# Interface edits in a minibinder against a DUF600 domain-containing protein

Target, a DUF600 domain-containing protein from Comamonadaceae: MEHPTPESQQLLLALCQALRQDPGLIAPGAAWHKLIVVGVQGKGHSRMYGYRFDAQGEDEAVSPDDGHAQDALRHLQQAMQAEHPAGRAWQACLIRLGSDGRFGVEFEYDNAQRWAVTPANYQQRVQEFAHMPV

Starting binder, 82 residues: SDAHEDPAVERQLLIITKKIWKVKDEGKRKRLISLFYIIDESDNEEAEEEFAELAEEAIGEDRAEMKAFAKRVRRMRRRRSR

A model of the two together, with the target as the first chain:
Amino acid sequence: MEHPTPESQQLLLALCQALRQDPGLIAPGAAWHKLIVVGVQGKGHSRMYGYRFDAQGEDEAVSPDDGHAQDALRHLQQAMQAEHPAGRAWQACLIRLGSDGRFGVEFEYDNAQRWAVTPANYQQRVQEFAHMPV
Amino acid sequence: SDAHEDPAVERQLLIITKKIWKVKDEGKRKRLISLFYIIDESDNEEAEEEFAELAEEAIGEDRAEMKAFAKRVRRMRRRRSR
């Protein structure tokens, strides 16, 4: 997101806060280094899943415990679509959170499966997530 | 009002995906991966049944649970195609 509106920027920050506060993604008191969350937002349906990495790079599959993070993601998508000149909505996003407070985000407009994890790509995809800078 | 995919189902998908990848027997691992793609790309009850049988054998999961898992993958695929 190169030049966010104030509304989109505020919604992105709210999304990151909701992710950090979700006990299914980050258990209270858990030691963690990086959280990778993939959100896929379709018509009438959403998915959110991810991997939490410790300082040694060990991964754990995670998903949110409640709907607050998914609701924040939907609100962000709606705002970004409303500001898009052609009315386009992204189909997937990848959110990178560091335990140091940094974050990054990337949006995919054409391929909802860009960051899908499958049995065939598991090693490659999880290694990509493990080595992604925040 | 959009439905969120059940977090437990999302977590199960990731766990089973990792277990399939870790199957030591190369032939069984490749067949499980192949069956997963068939289920993920089409409606194929025969593939779902074979997946459940092979998953029980290769990763030690309950067959009925693996059949239910295959159906969840089909439902997620169908939602993706809308």

Binder helix 1 lies across the target strands carrying H45 to Y51 and D59 to V62, with its N-terminal end near the target's S63 to D66 loop. Its far end joins helix 2 around target P119, A120 and Y122, while helix 4 reaches target H45 and R47. All structures and binding outcomes here are predictions, with no measured affinities behind them.

Each candidate is built on, and compared with, the current lead, initially the starting binder. Edits carry forward only when a candidate takes the lead.

## Helix 1 along the target strands

The first candidate combines E5S and R11Q, and is predicted to bind far worse. In the lead, binder E5 hydrogen-bonds to target H45 and pairs backbones with target S46, while binder R11 hydrogen-bonds to target S63. Shorter side chains may lose that reach, but the candidate has no reliable pose to check.

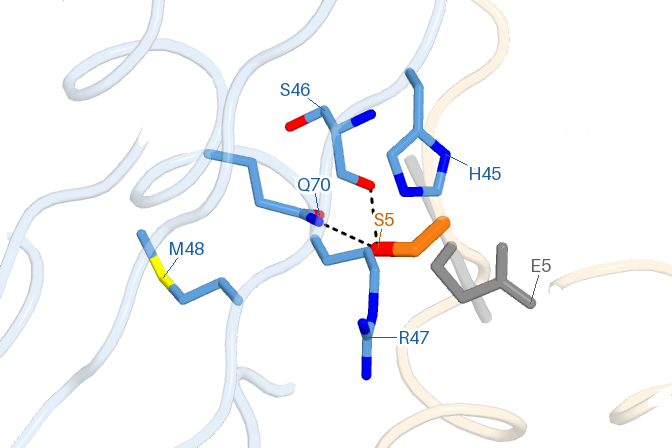
E5S beside target H45, S46, R47, M48 and Q70, with the old side chain gray, the new one orange and target residues blue. Each close-up shows one of several predicted models, with close polar atoms joined by dashes; the discussion ignores those that don't recur across predictions.

D2E with F36L ranks far worse. Binder D2 originally rests against target G44, and binder F36 against target P119. The edited binder cannot be placed with confidence, leaving the cost of these mild changes unexplained.

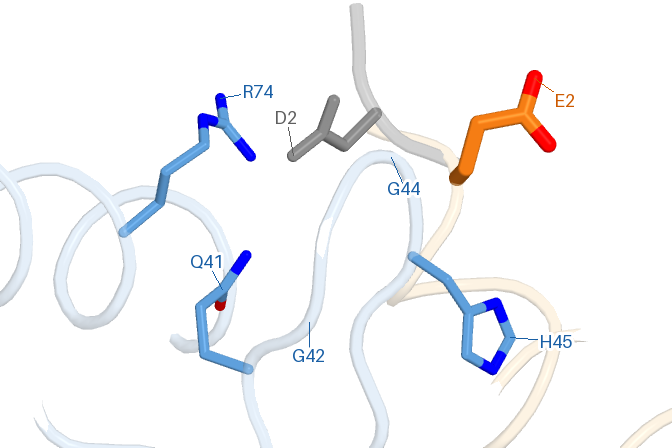
D2E, laid onto the lead's pose, near target Q41, G42, G44, H45 and R74.

Together, D2E, H4E and E10D are expected to reduce affinity. The new pose is uncertain, but glutamate at position 4 could repel target D71, to which the histidine hydrogen-bonds. Shortening binder E10 could also strain its salt bridge to target R47.

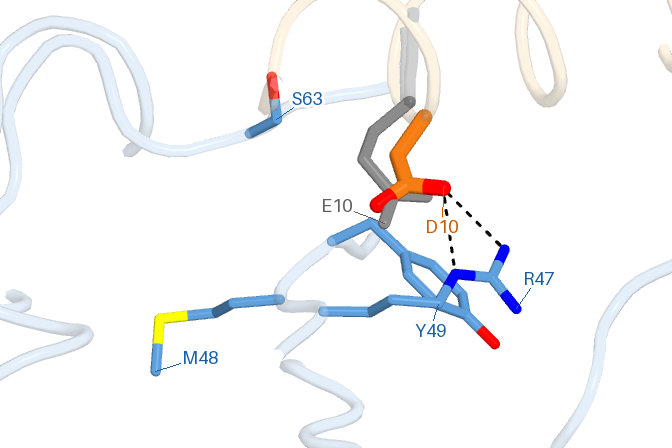
E10D with target R47, M48, Y49 and S63.

## Helix 2 and the target loops

Y37E alone is predicted to bind far better, and this candidate becomes the current lead. The tyrosine lies against target A120, whereas the glutamate only grazes it. Direct contacts do not explain the gain, although a smaller, polar side chain may let helix 2 settle more easily.

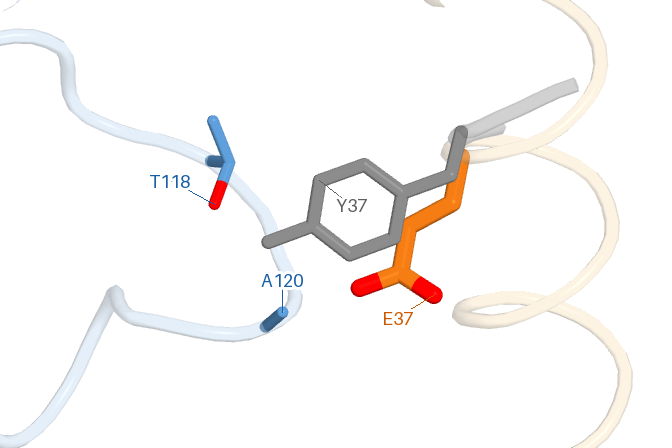
Y37E beside target T118 and A120.

Adding H4L, P7A and D40L outperforms the lead in silico, and all three edits carry forward. The pose shifts: binder L4 lies along target P64, D65 and D66 in place of histidine's hydrogen bonds, and binder A7 stays against target P64. Binder L40 reaches target P119, offering the proline ring a nonpolar partner where aspartate had no steady contact. Backbone pairing with target S46 is lost, but binder R11 and K18 gain hydrogen bonds to the backbones of target A61 and D59, respectively. No single edit can take the credit.

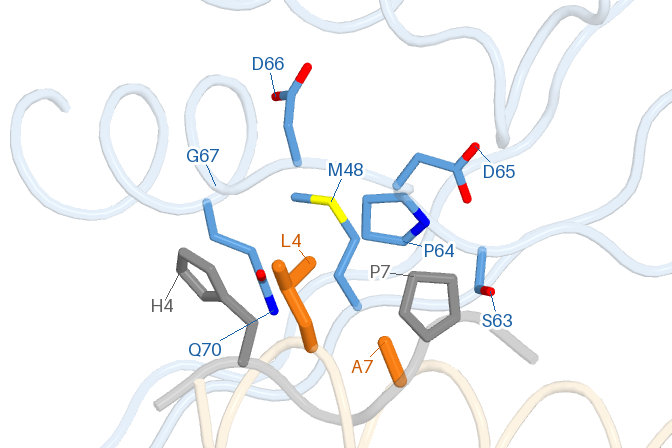
H4L and P7A, with the old binder laid onto the new pose, near target M48, S63 to G67 and Q70.

## The middle of helix 1 and its flanks

L4F, L14K and E37D are predicted to destabilize the complex greatly. In the lead, binder L14 sits among target Y49, Y51, A61 and V117, and binder E37 now hydrogen-bonds to the backbone of target A120. Burying lysine's charge in that hydrophobic patch is plausibly costly, though no dependable pose emerges and the other edits may contribute.

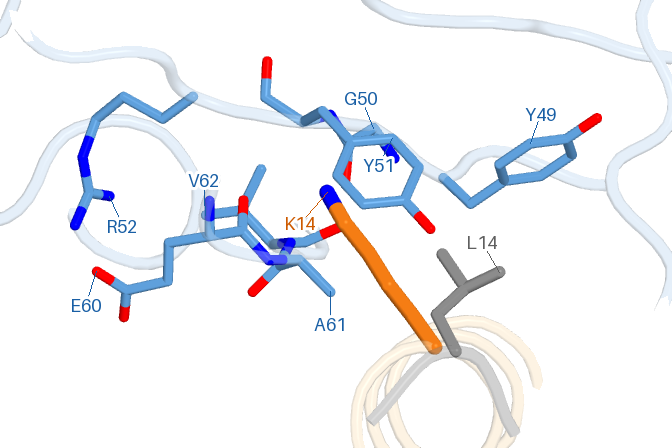
L14K, laid onto the lead's pose, among target Y49 to R52 and E60 to V62.

The candidate with A3T and L14M ranks about level with the lead. Binder T3 meets target Q70 more fully than alanine does. Binder M14 keeps target Y49, Y51 and A61 but loses target V117, suggesting that the patch accepts another hydrophobic side chain.

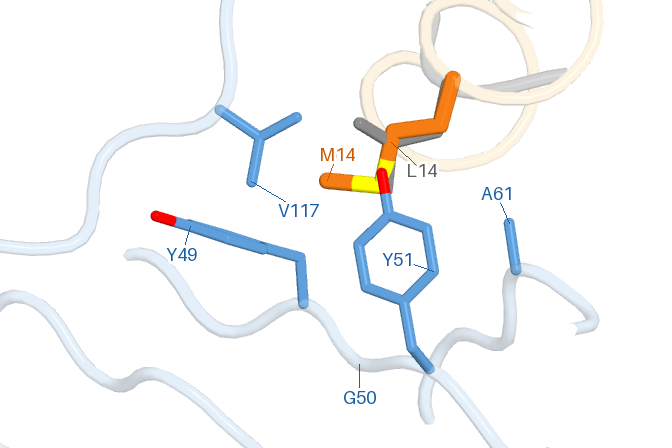
L14M among target Y49, G50, Y51, A61 and V117.

Pairing K18T with L40Y is expected to reduce affinity sharply. Binder T18 hydrogen-bonds to target Y122 but gives up lysine's salt bridge and hydrogen bond to target D59. Binder Y40 leaves target P119 and merely brushes other residues, while binder L4 loses target P64 and D65. The lost charge pair, the poorer packing or both could be responsible.

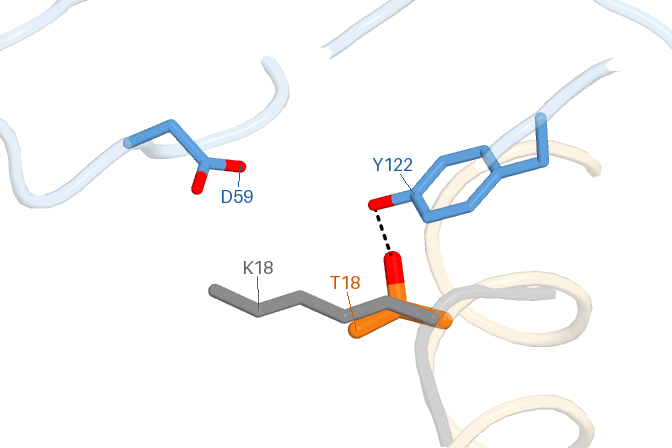
K18T with target D59 and Y122.

## Helix 4 and the N-terminal end of helix 1

R72K leaves predicted binding essentially unchanged. This fits a helix 4 position where neither side chain makes lasting contact with the target.

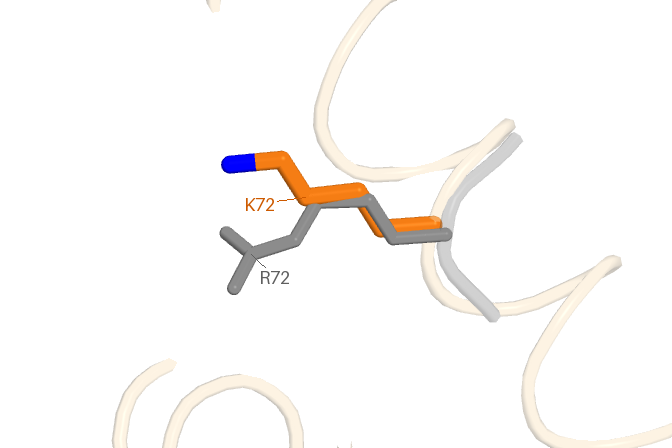
R72K, with no target residue close enough to be drawn.

With L4P and A8K, the candidate underperforms in silico. Binder P4 gives up leucine's packing along target P64 to D66 and only skims target Q70; proline may also constrain the backbone unfavorably. Binder position 8 hardly reaches target S63 before or after.

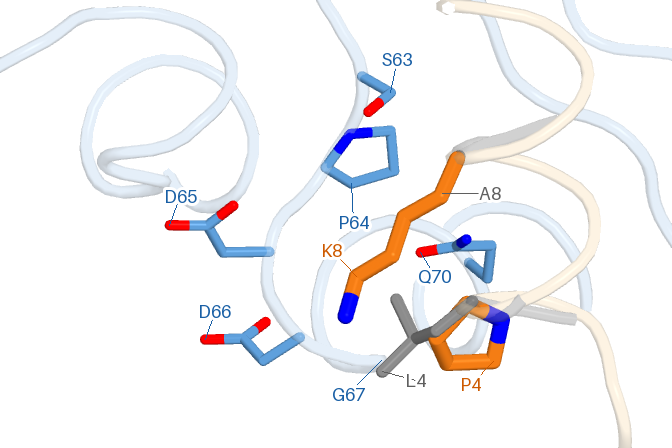
L4P and A8K near target S63 to G67 and Q70.

L4Q, T17L and R80E together rank about the same as the lead. Binder Q4 trades packing for a hydrogen bond to the backbone of target D65, and binder L17 keeps threonine's contacts with target P119 and Y122. Binder E80 turns a like-charge encounter with target R47 into a salt bridge, while binder I33 loses target A120. Gains and losses may cancel.

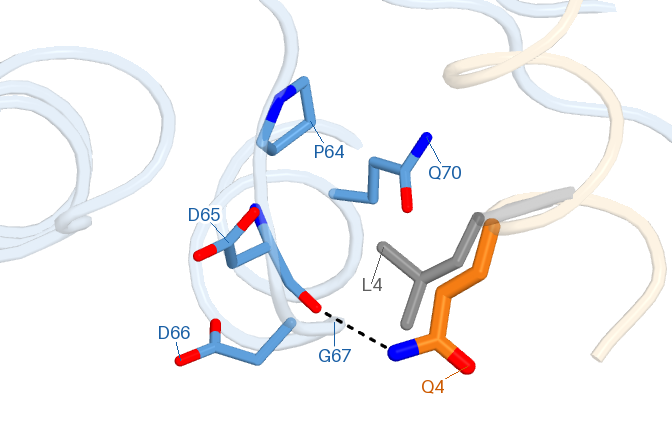
L4Q beside target P64 to G67 and Q70.

A3E has no appreciable effect on expected affinity. Where alanine makes only glancing contact, glutamate forms a salt bridge with target R74 and a hydrogen bond to the backbone of target S46. The cost of stripping water from these groups may offset the new bonds.

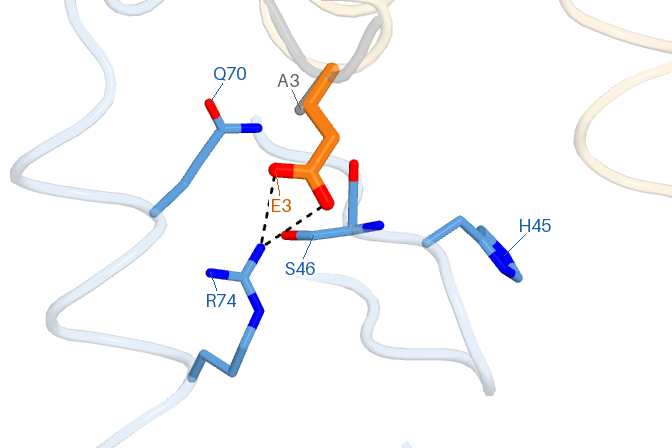
A3E with target H45, S46, Q70 and R74.

A candidate carrying L4K, I38K and S81R is predicted to bind worse. Binder K4 retains only a faint contact with target D65, despite their opposite charges. Binder positions 38 and 81 have no steady target contact in either form, so lost leucine packing is the likeliest cause, apparently outweighing a new hydrogen bond from the binder's A7 backbone to target S63.

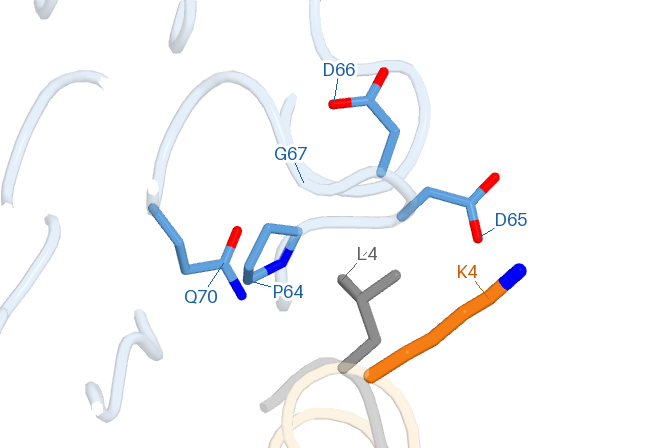
L4K beside target P64 to G67 and Q70.

## Around target M48 and P119

A7N with F36L is predicted to stabilize the complex, making this candidate the current lead. Alanine simply rests on target P64, whereas binder N7 packs against target M48 and hydrogen-bonds to target Q70 and the backbones of target M48 and P64. Its own backbone bonds to target S63. Binder L36 keeps phenylalanine's contact with target P119. An amide that both donates and accepts hydrogen bonds is a plausible source of the gain, although neither edit is tested alone.

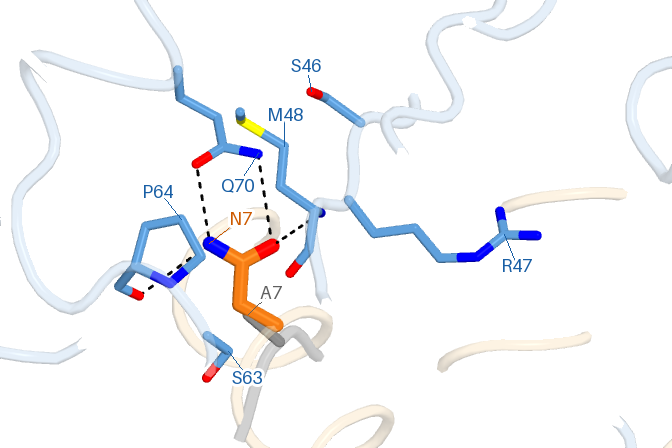
A7N among target S46, R47, M48, S63, P64 and Q70.

Combining K18L, E37Q and L40I leaves the ranking much as it is. Binder L18 stays against target Y122 without the salt bridge to target D59. Binder Q37 loses target A120, though it and binder I40 both contact target P119. The salt bridge thus seems dispensable here, so its loss alone may not explain the result for K18T with L40Y.

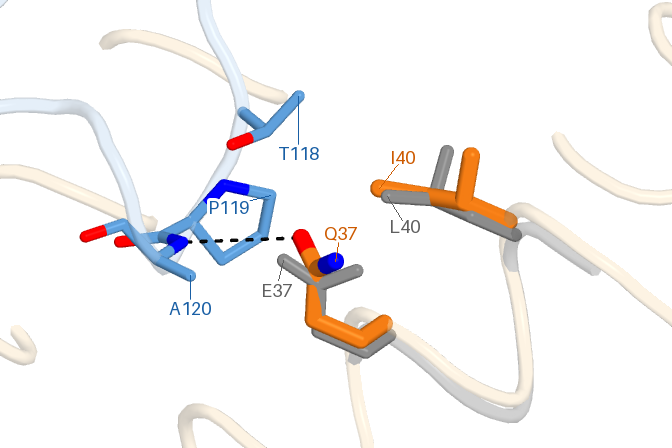
E37Q and L40I beside target T118, P119 and A120.

T17H, W21K and R79L yield a candidate that ranks worse. Binder H17 adds contact with target T118, but binder K21 lacks tryptophan's hydrogen bond to the backbone of target P119. Binder K18 also loses target Y122, and binder E37 its hydrogen bond to target A120. Since binder position 79 remains marginal, a disturbed fit around target P119 is the more likely explanation.

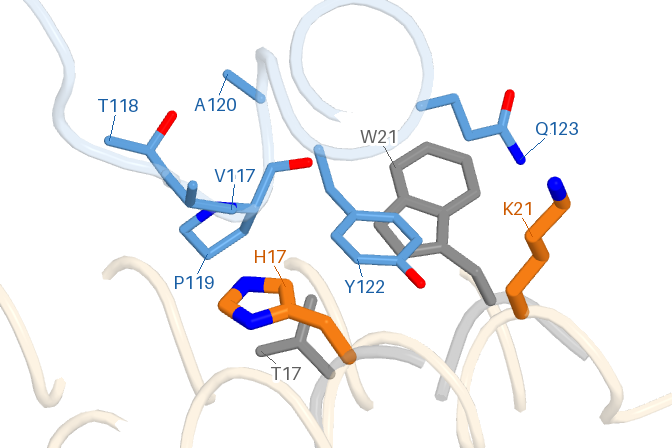
T17H and W21K with target V117 to A120, Y122 and Q123.

## The whole interface

The best design overall is the candidate that adds A7N and F36L. It differs from the starting binder by H4L, P7N, F36L, Y37E and D40L, and is predicted to bind far better.

Final binder: SDALEDNAVERQLLIITKKIWKVKDEGKRKRLISLLEIILESDNEEAEEEFAELAEEAIGEDRAEMKAFAKRVRRMRRRRSR

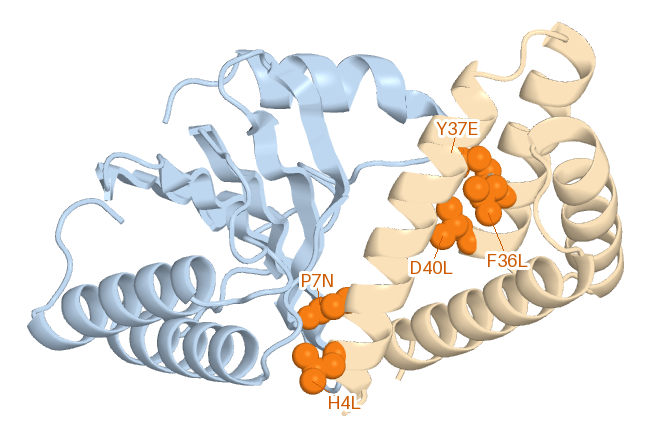
The final complex, with the target pale blue, the binder pale orange and side chains that differ from the start as orange spheres.

On binder helix 1, the predictions favor leucine at position 4 against target D65, asparagine at 7 between target M48 and P64, and a hydrophobic side chain at 14 on target Y49 and Y51. The best design also keeps binder E10 paired with target R47, binder R11 along target A61 to S63, and binder T17, K18 and W21 around target Y122.

On helix 2, they favor aliphatic side chains at 33, 36 and 40 around target P119, with glutamate rather than tyrosine at 37, the only gain traced to a single edit. Glutamine appears tolerated at binder positions 4 and 37, and added peripheral salt bridges bring no clear predicted benefit. With the caution that each comes alongside other edits, the predictions disfavor lysine at binder positions 4, 14 or 21, proline at 4, tyrosine at 40, and shorter side chains at 5, 10 and 11.